Designing a minibinder against an Anaerolineae TIR domain-containing protein

A tryptophan on a helix, its broad indole ring accompanied by leucines, prolines and acidic residues elsewhere in the site, is the landmark of our target, a TIR domain-containing protein from Anaerolineae. The binder is a helical miniprotein of 65 residues.

Target sequence: MNDLVFLAYSFKDIRRARRLRESLRQHGLRVWPDRTLMPGTPDWKTQVQKRLAEAGCVVVILSKDAPLSRWVWQIAGDAHHRQIPILPVLMDGDAGHILLVELEGEDWFDLRWSKNYAREVRYLVDAIRQYTADATVTIKGR

Starting binder: SYFMDIYKELSEKAEKPNLTEEEIKEIKKIAKEALKEIKKKLKNPSPRSFFVMMILFLYFILKNN

Every structure and outcome here reflects a computer prediction rather than an experiment. We compare each variant with the incumbent, the best design so far, beginning with a binder that cannot be placed reliably on the target.

Problem: How do L58K and F60L together affect this binder?

Solution: The variant probably underperforms the starting design. In the binder's third helix, a nonpolar leucine becomes charged and an aromatic ring gives way to a smaller side chain. Neither design has a dependable pose, so contacts cannot explain the result.

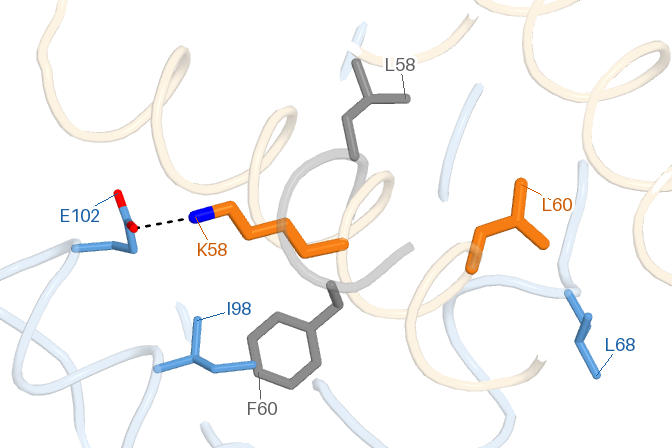
L58K and F60L with target Leu68, Ile98 and Glu102, the old binder overlaid on the new pose; close-ups show old side chains in gray, new ones in orange and target residues in blue. Throughout, dashed lines are the polar contacts of just the one model drawn; only those that persist from model to model count as bonds in the text.

Problem: Does the pair F51M and L58A compromise binding?

Solution: Yes, predicted binding suffers. Both substitutions trim nonpolar bulk from the third helix, and the placement remains uncertain. Binder Leu58 has now been replaced twice, but never alone, so we cannot single it out.

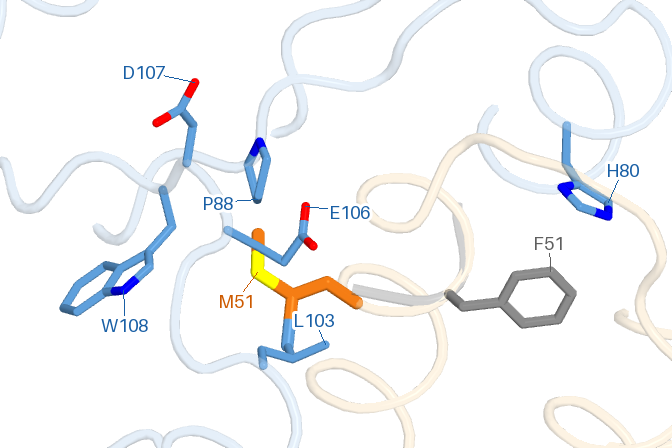
F51M with target His80, Pro88, Leu103 and Asp107.

Problem: Is Y7V a gain-of-affinity substitution?

Solution: No, it reduces predicted affinity. A large aromatic residue in the binder's first helix becomes valine, which generally suits helices less well. That may contribute, but there is no trustworthy interface to inspect.

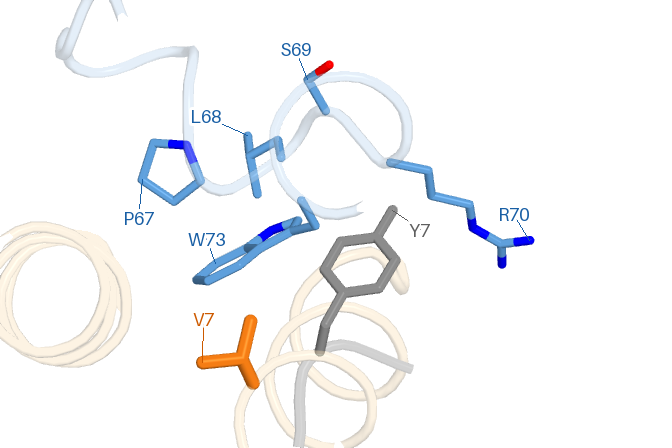
Y7V with target Pro67, Arg70 and Trp73.

Problem: If the S49R variant were made, would it lose grip on the target?

Solution: No, its grip is expected to tighten greatly. The binder now has a well-defined pose, with Arg49 of its third helix lying against target Ile86, Leu87, Pro88 and Asp107. The arginine also hydrogen bonds to target Tyr131 and the backbone of Glu106. Its long stem and polar tip plausibly anchor the helix by providing packing and hydrogen bonds together. This variant becomes the incumbent.

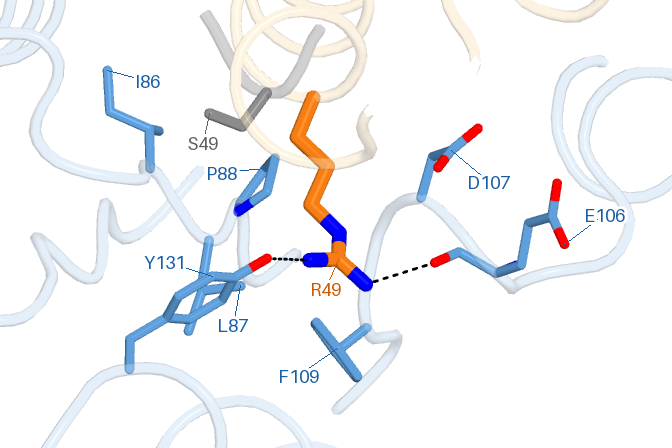
S49R with target Pro88, Glu106, Asp107 and Tyr131.

Problem: How does K28R compare with the incumbent?

Solution: It probably falls far short. Lys28, in the binder's second helix, has no persistent contact with the target, yet with arginine there the binder can no longer be placed reliably. The charge is conserved, and the contacts offer no explanation.

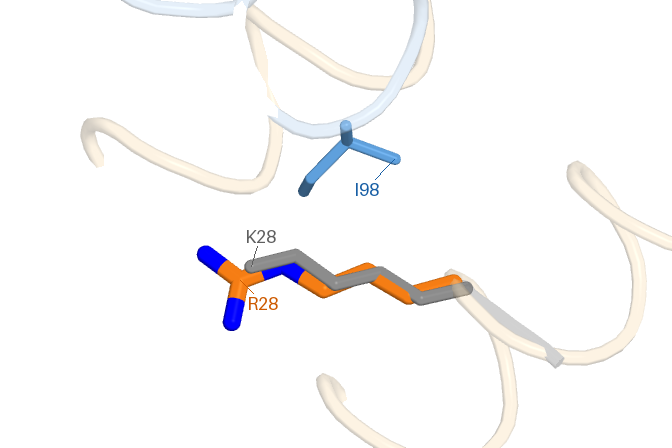
K28R with target Ile98, the variant overlaid on the earlier pose.

Problem: Do Y7F and F57M together compromise binding?

Solution: They don't; predicted binding strengthens greatly. Binder Tyr7 only grazes target Trp73, whereas Phe7, lacking the hydroxyl, rests against it. In the third helix, Met57 keeps the old phenylalanine's target partners, Leu62, Ala66, Pro67, Val72 and Trp73, while binder Met53 gains contact with Leu62. A flexible chain may fit this nonpolar patch more comfortably than a rigid ring, though we cannot divide the credit between the substitutions. Both carry forward.

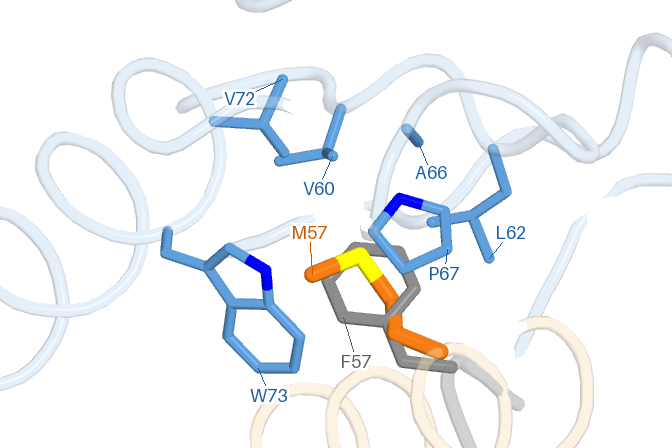
F57M with target Leu62, Ala66, Pro67, Val72 and Trp73.

Problem: Does combining F7Y with M57L bring a gain in affinity?

Solution: No, computed affinity falls. The restored tyrosine still lies against target Trp73, but binder Leu57 keeps only Leu62 and Pro67 of methionine's target partners. Binder Phe51 also loses target His80. Leucine's shorter reach is a plausible cause, although the tyrosine may contribute.

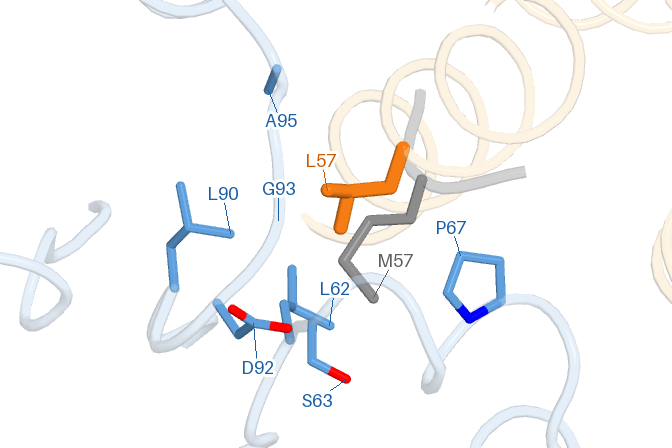
M57L with target Leu62, Ser63 and Pro67, the old binder overlaid on the new pose.

Problem: Would the L56I variant lose its hold on the target?

Solution: No, its modelled hold tightens. Leu56, in the binder's third helix, touches only target Leu62, while isoleucine also reaches Leu100 and Leu103. Binder Ile55 gains target Leu99, though binder Met57 gives up target Val72. Moving the side chain's branch nearer the backbone seems to suit this cluster of leucines, with no change in size. L56I joins the incumbent.

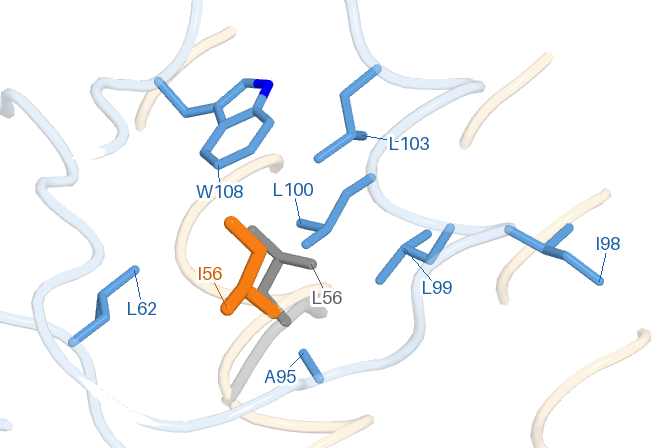
L56I with target Leu62, Leu99, Leu100 and Leu103.

Problem: What does K32P do to this binder?

Solution: The variant probably underperforms the incumbent. Lys32, in the second helix, only brushes target Ile98 and Glu102, and proline makes no lasting contact. The pose shifts, giving the binder's first helix new contacts with target Arg70, Trp73 and Gly77. Meanwhile binder Leu35 leaves target Leu103, binder Lys39 loses its hydrogen bond to the target's Glu102 backbone, and binder Arg48 loses its salt bridge to target Glu106. Proline lacks the amide hydrogen that helices use, so it may distort this one.

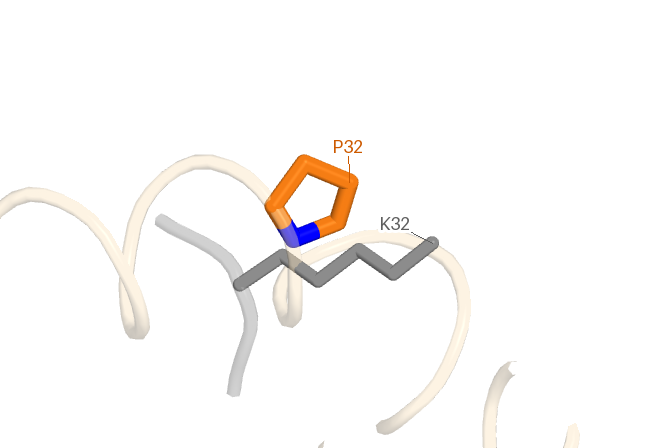
K32P, the old binder overlaid on the new pose, with no target residue near enough to draw.

Problem: Does F60I compromise binding?

Solution: No, predicted binding is about the same. Phe60, in the binder's third helix, spreads across target Ser63, Lys64, Pro67, Leu90, Gly93, Asp94 and Ala95. Isoleucine keeps Ser63, Lys64, Pro67 and Ala95. Elsewhere binder Ile56 gains target Trp108, and binder Asn64 loses its hydrogen bond to the target's Lys64 backbone. The ring appears dispensable when enough packing remains, but without an improvement the incumbent keeps Phe60.

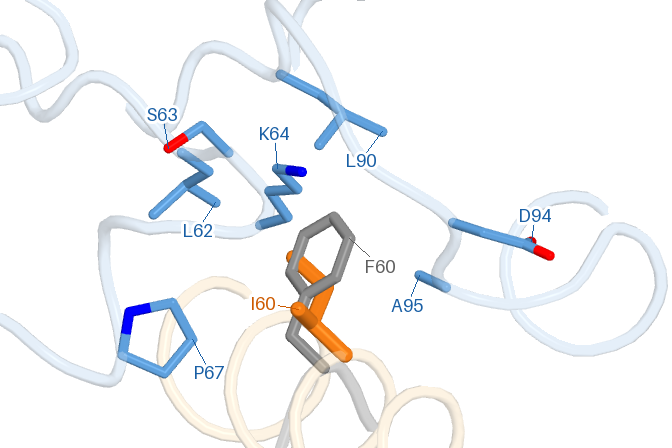
F60I with target Ser63, Lys64, Pro67 and Ala95.

Problem: Does M57D raise affinity?

Solution: No, predicted affinity drops sharply. Binder Met57 sits among target Leu62, Ala66, Pro67 and Trp73, whereas the aspartate variant has no dependable pose. A short, charged side chain would likely have to shed water in this nonpolar patch without finding a partner to compensate.

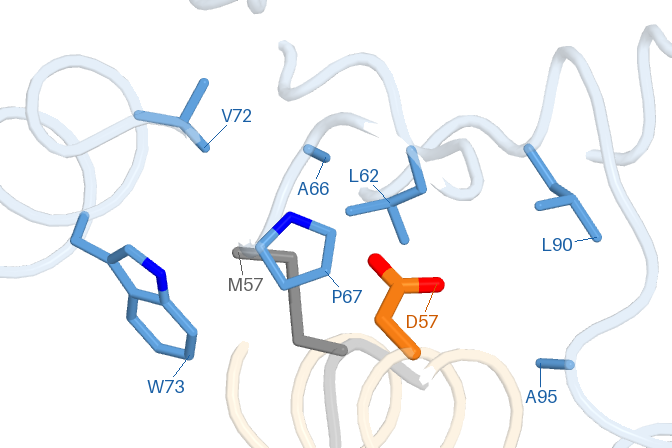
M57D with target Leu62, Ala66, Pro67 and Trp73, the variant overlaid on the earlier pose.

Problem: If R49S were made now, would the binder lose grip?

Solution: Yes, its grip is expected to loosen greatly. Serine hydrogen bonds to the backbone of target Ile86, but forfeits arginine's packing and its bonds to target Glu106 and Tyr131. The pose shifts, and binder Leu35 leaves target Leu103. New contacts, including a salt bridge from binder Lys39 to target Glu102, apparently cannot compensate. Arginine still matters after the improvements elsewhere.

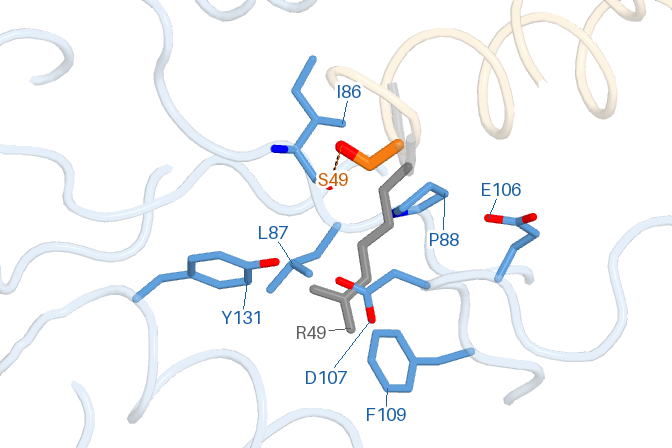
R49S with target Ile86, Glu106, Asp107 and Tyr131.

Problem: How does F60M fare against the incumbent?

Solution: It probably does worse. Methionine touches only target Leu62 and Ser63, giving up Lys64, Pro67 and Ala95, which phenylalanine and isoleucine both reach. Other contacts rearrange, with binder Met57 regaining target Val72 and binder Ile55 losing target Leu99. Being nonpolar seems insufficient here, and a ring or a branched chain may cover this surface better than a slender one.

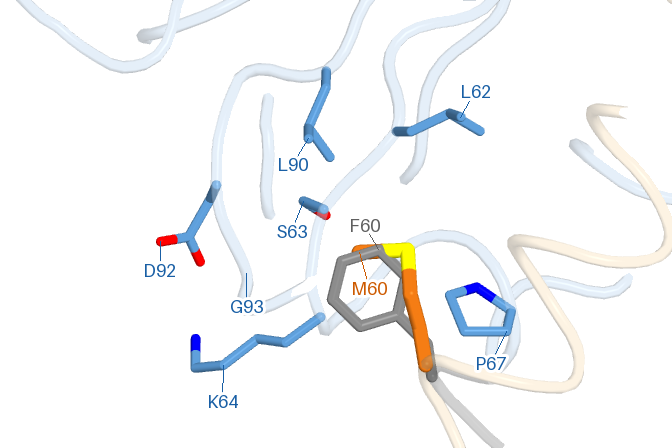
F60M with target Leu62, Ser63, Lys64 and Pro67.

Problem: Is binding compromised by R49H?

Solution: Yes, predicted binding is much weaker. Histidine retains contact with target Pro88 and Asp107 and, like serine, hydrogen bonds to the Ile86 backbone. It loses target Leu87 and the bonds to Glu106 and Tyr131, while binder Ile55 and Ile56 lose target Leu99 and Leu100, respectively. A shorter, mostly neutral ring apparently cannot replace arginine's reach.

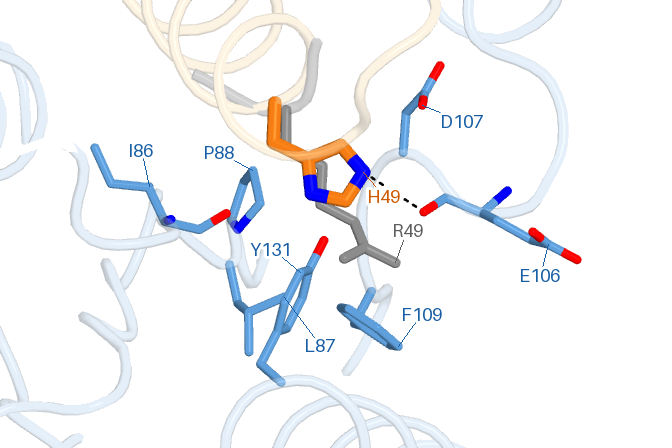
R49H with target Ile86, Pro88, Glu106, Asp107 and Tyr131.

Problem: Is S11N with R49H a gain-of-affinity pair?

Solution: No, computed affinity falls steeply. Ser11, in the binder's first helix, makes only glancing contact with target Trp73, and the variant cannot be positioned with confidence. Losing the arginine's bonds could account for this, since R49H alone is very costly. Asparagine offers no rescue, though its own effect is unknown.

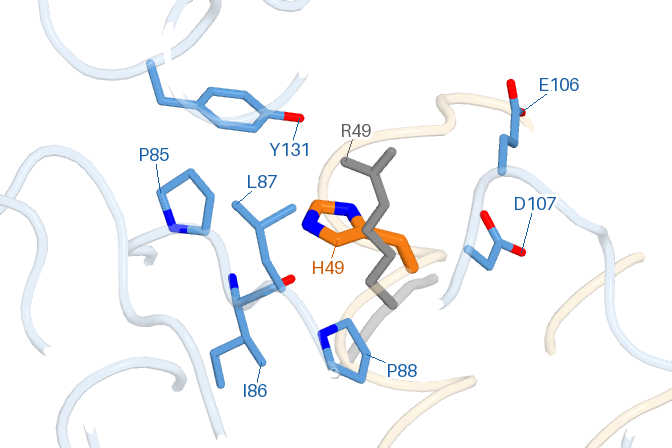
R49H with target Ile86, Glu106 and Tyr131, the variant overlaid on the earlier pose.

Problem: Would a variant carrying M53I and Y59F lose grip?

Solution: Yes, its modelled grip loosens. Both positions lie in the binder's third helix. Ile53 keeps methionine's contacts with target Val60, Leu62 and Pro88 but trades Ala76 for Ile86. Phe59, without tyrosine's hydroxyl, keeps target Leu99 and loses Ala95. Binder Ile56 also loses target Leu100, and gains at target Gly77 and Val72 seem not to compensate. Either substitution could be responsible, and neither is kept.

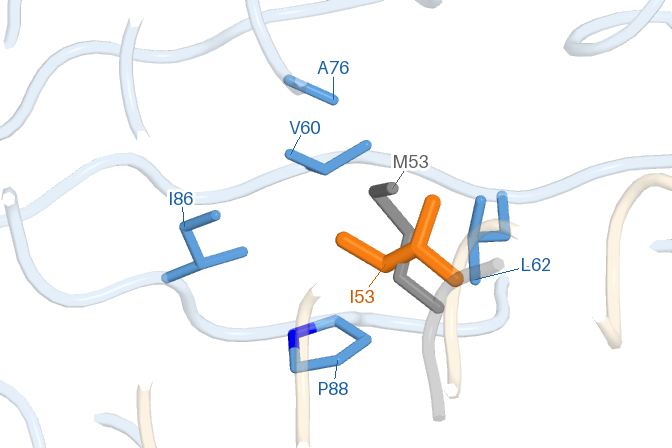
M53I with target Val60, Leu62, Ala76, Ile86 and Pro88.

The best design overall carries Y7F, S49R, L56I and F57M. It has a confidently modelled interface and is predicted to bind far better than the starting design.

Final binder: SYFMDIFKELSEKAEKPNLTEEEIKEIKKIAKEALKEIKKKLKNPSPRRFFVMMIIMLYFILKNN

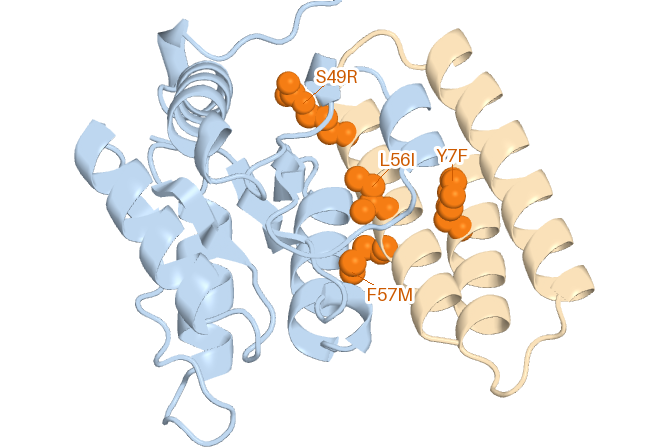
The whole final complex, with the target in pale blue, the binder in pale orange and side chains that differ from the start as orange spheres.

What, then, does this target want? The predictions favor an interface carried by the binder's third helix, with a nonpolar middle and polar contacts toward its ends. The clearest preference is for arginine at binder position 49, long enough to hydrogen bond to target Tyr131 and the Glu106 backbone. Binder Arg48 forms salt bridges with target Glu106 and Asp107, as binder Lys63 does with target Asp94, though neither binder position is varied here.

In the middle, the predictions favor isoleucine at binder position 56 against the target's leucines, and methionine at 57 together with phenylalanine at 7, near target Trp73. Binder position 60 accepts phenylalanine or isoleucine, while Met53 and Tyr59 are preferred as a pair over the alternative tried. The binder changes predicted to hurt include shorter side chains at 49, a negative charge at 57, methionine at 60, proline at 32 and, for reasons the contacts do not reveal, arginine at 28.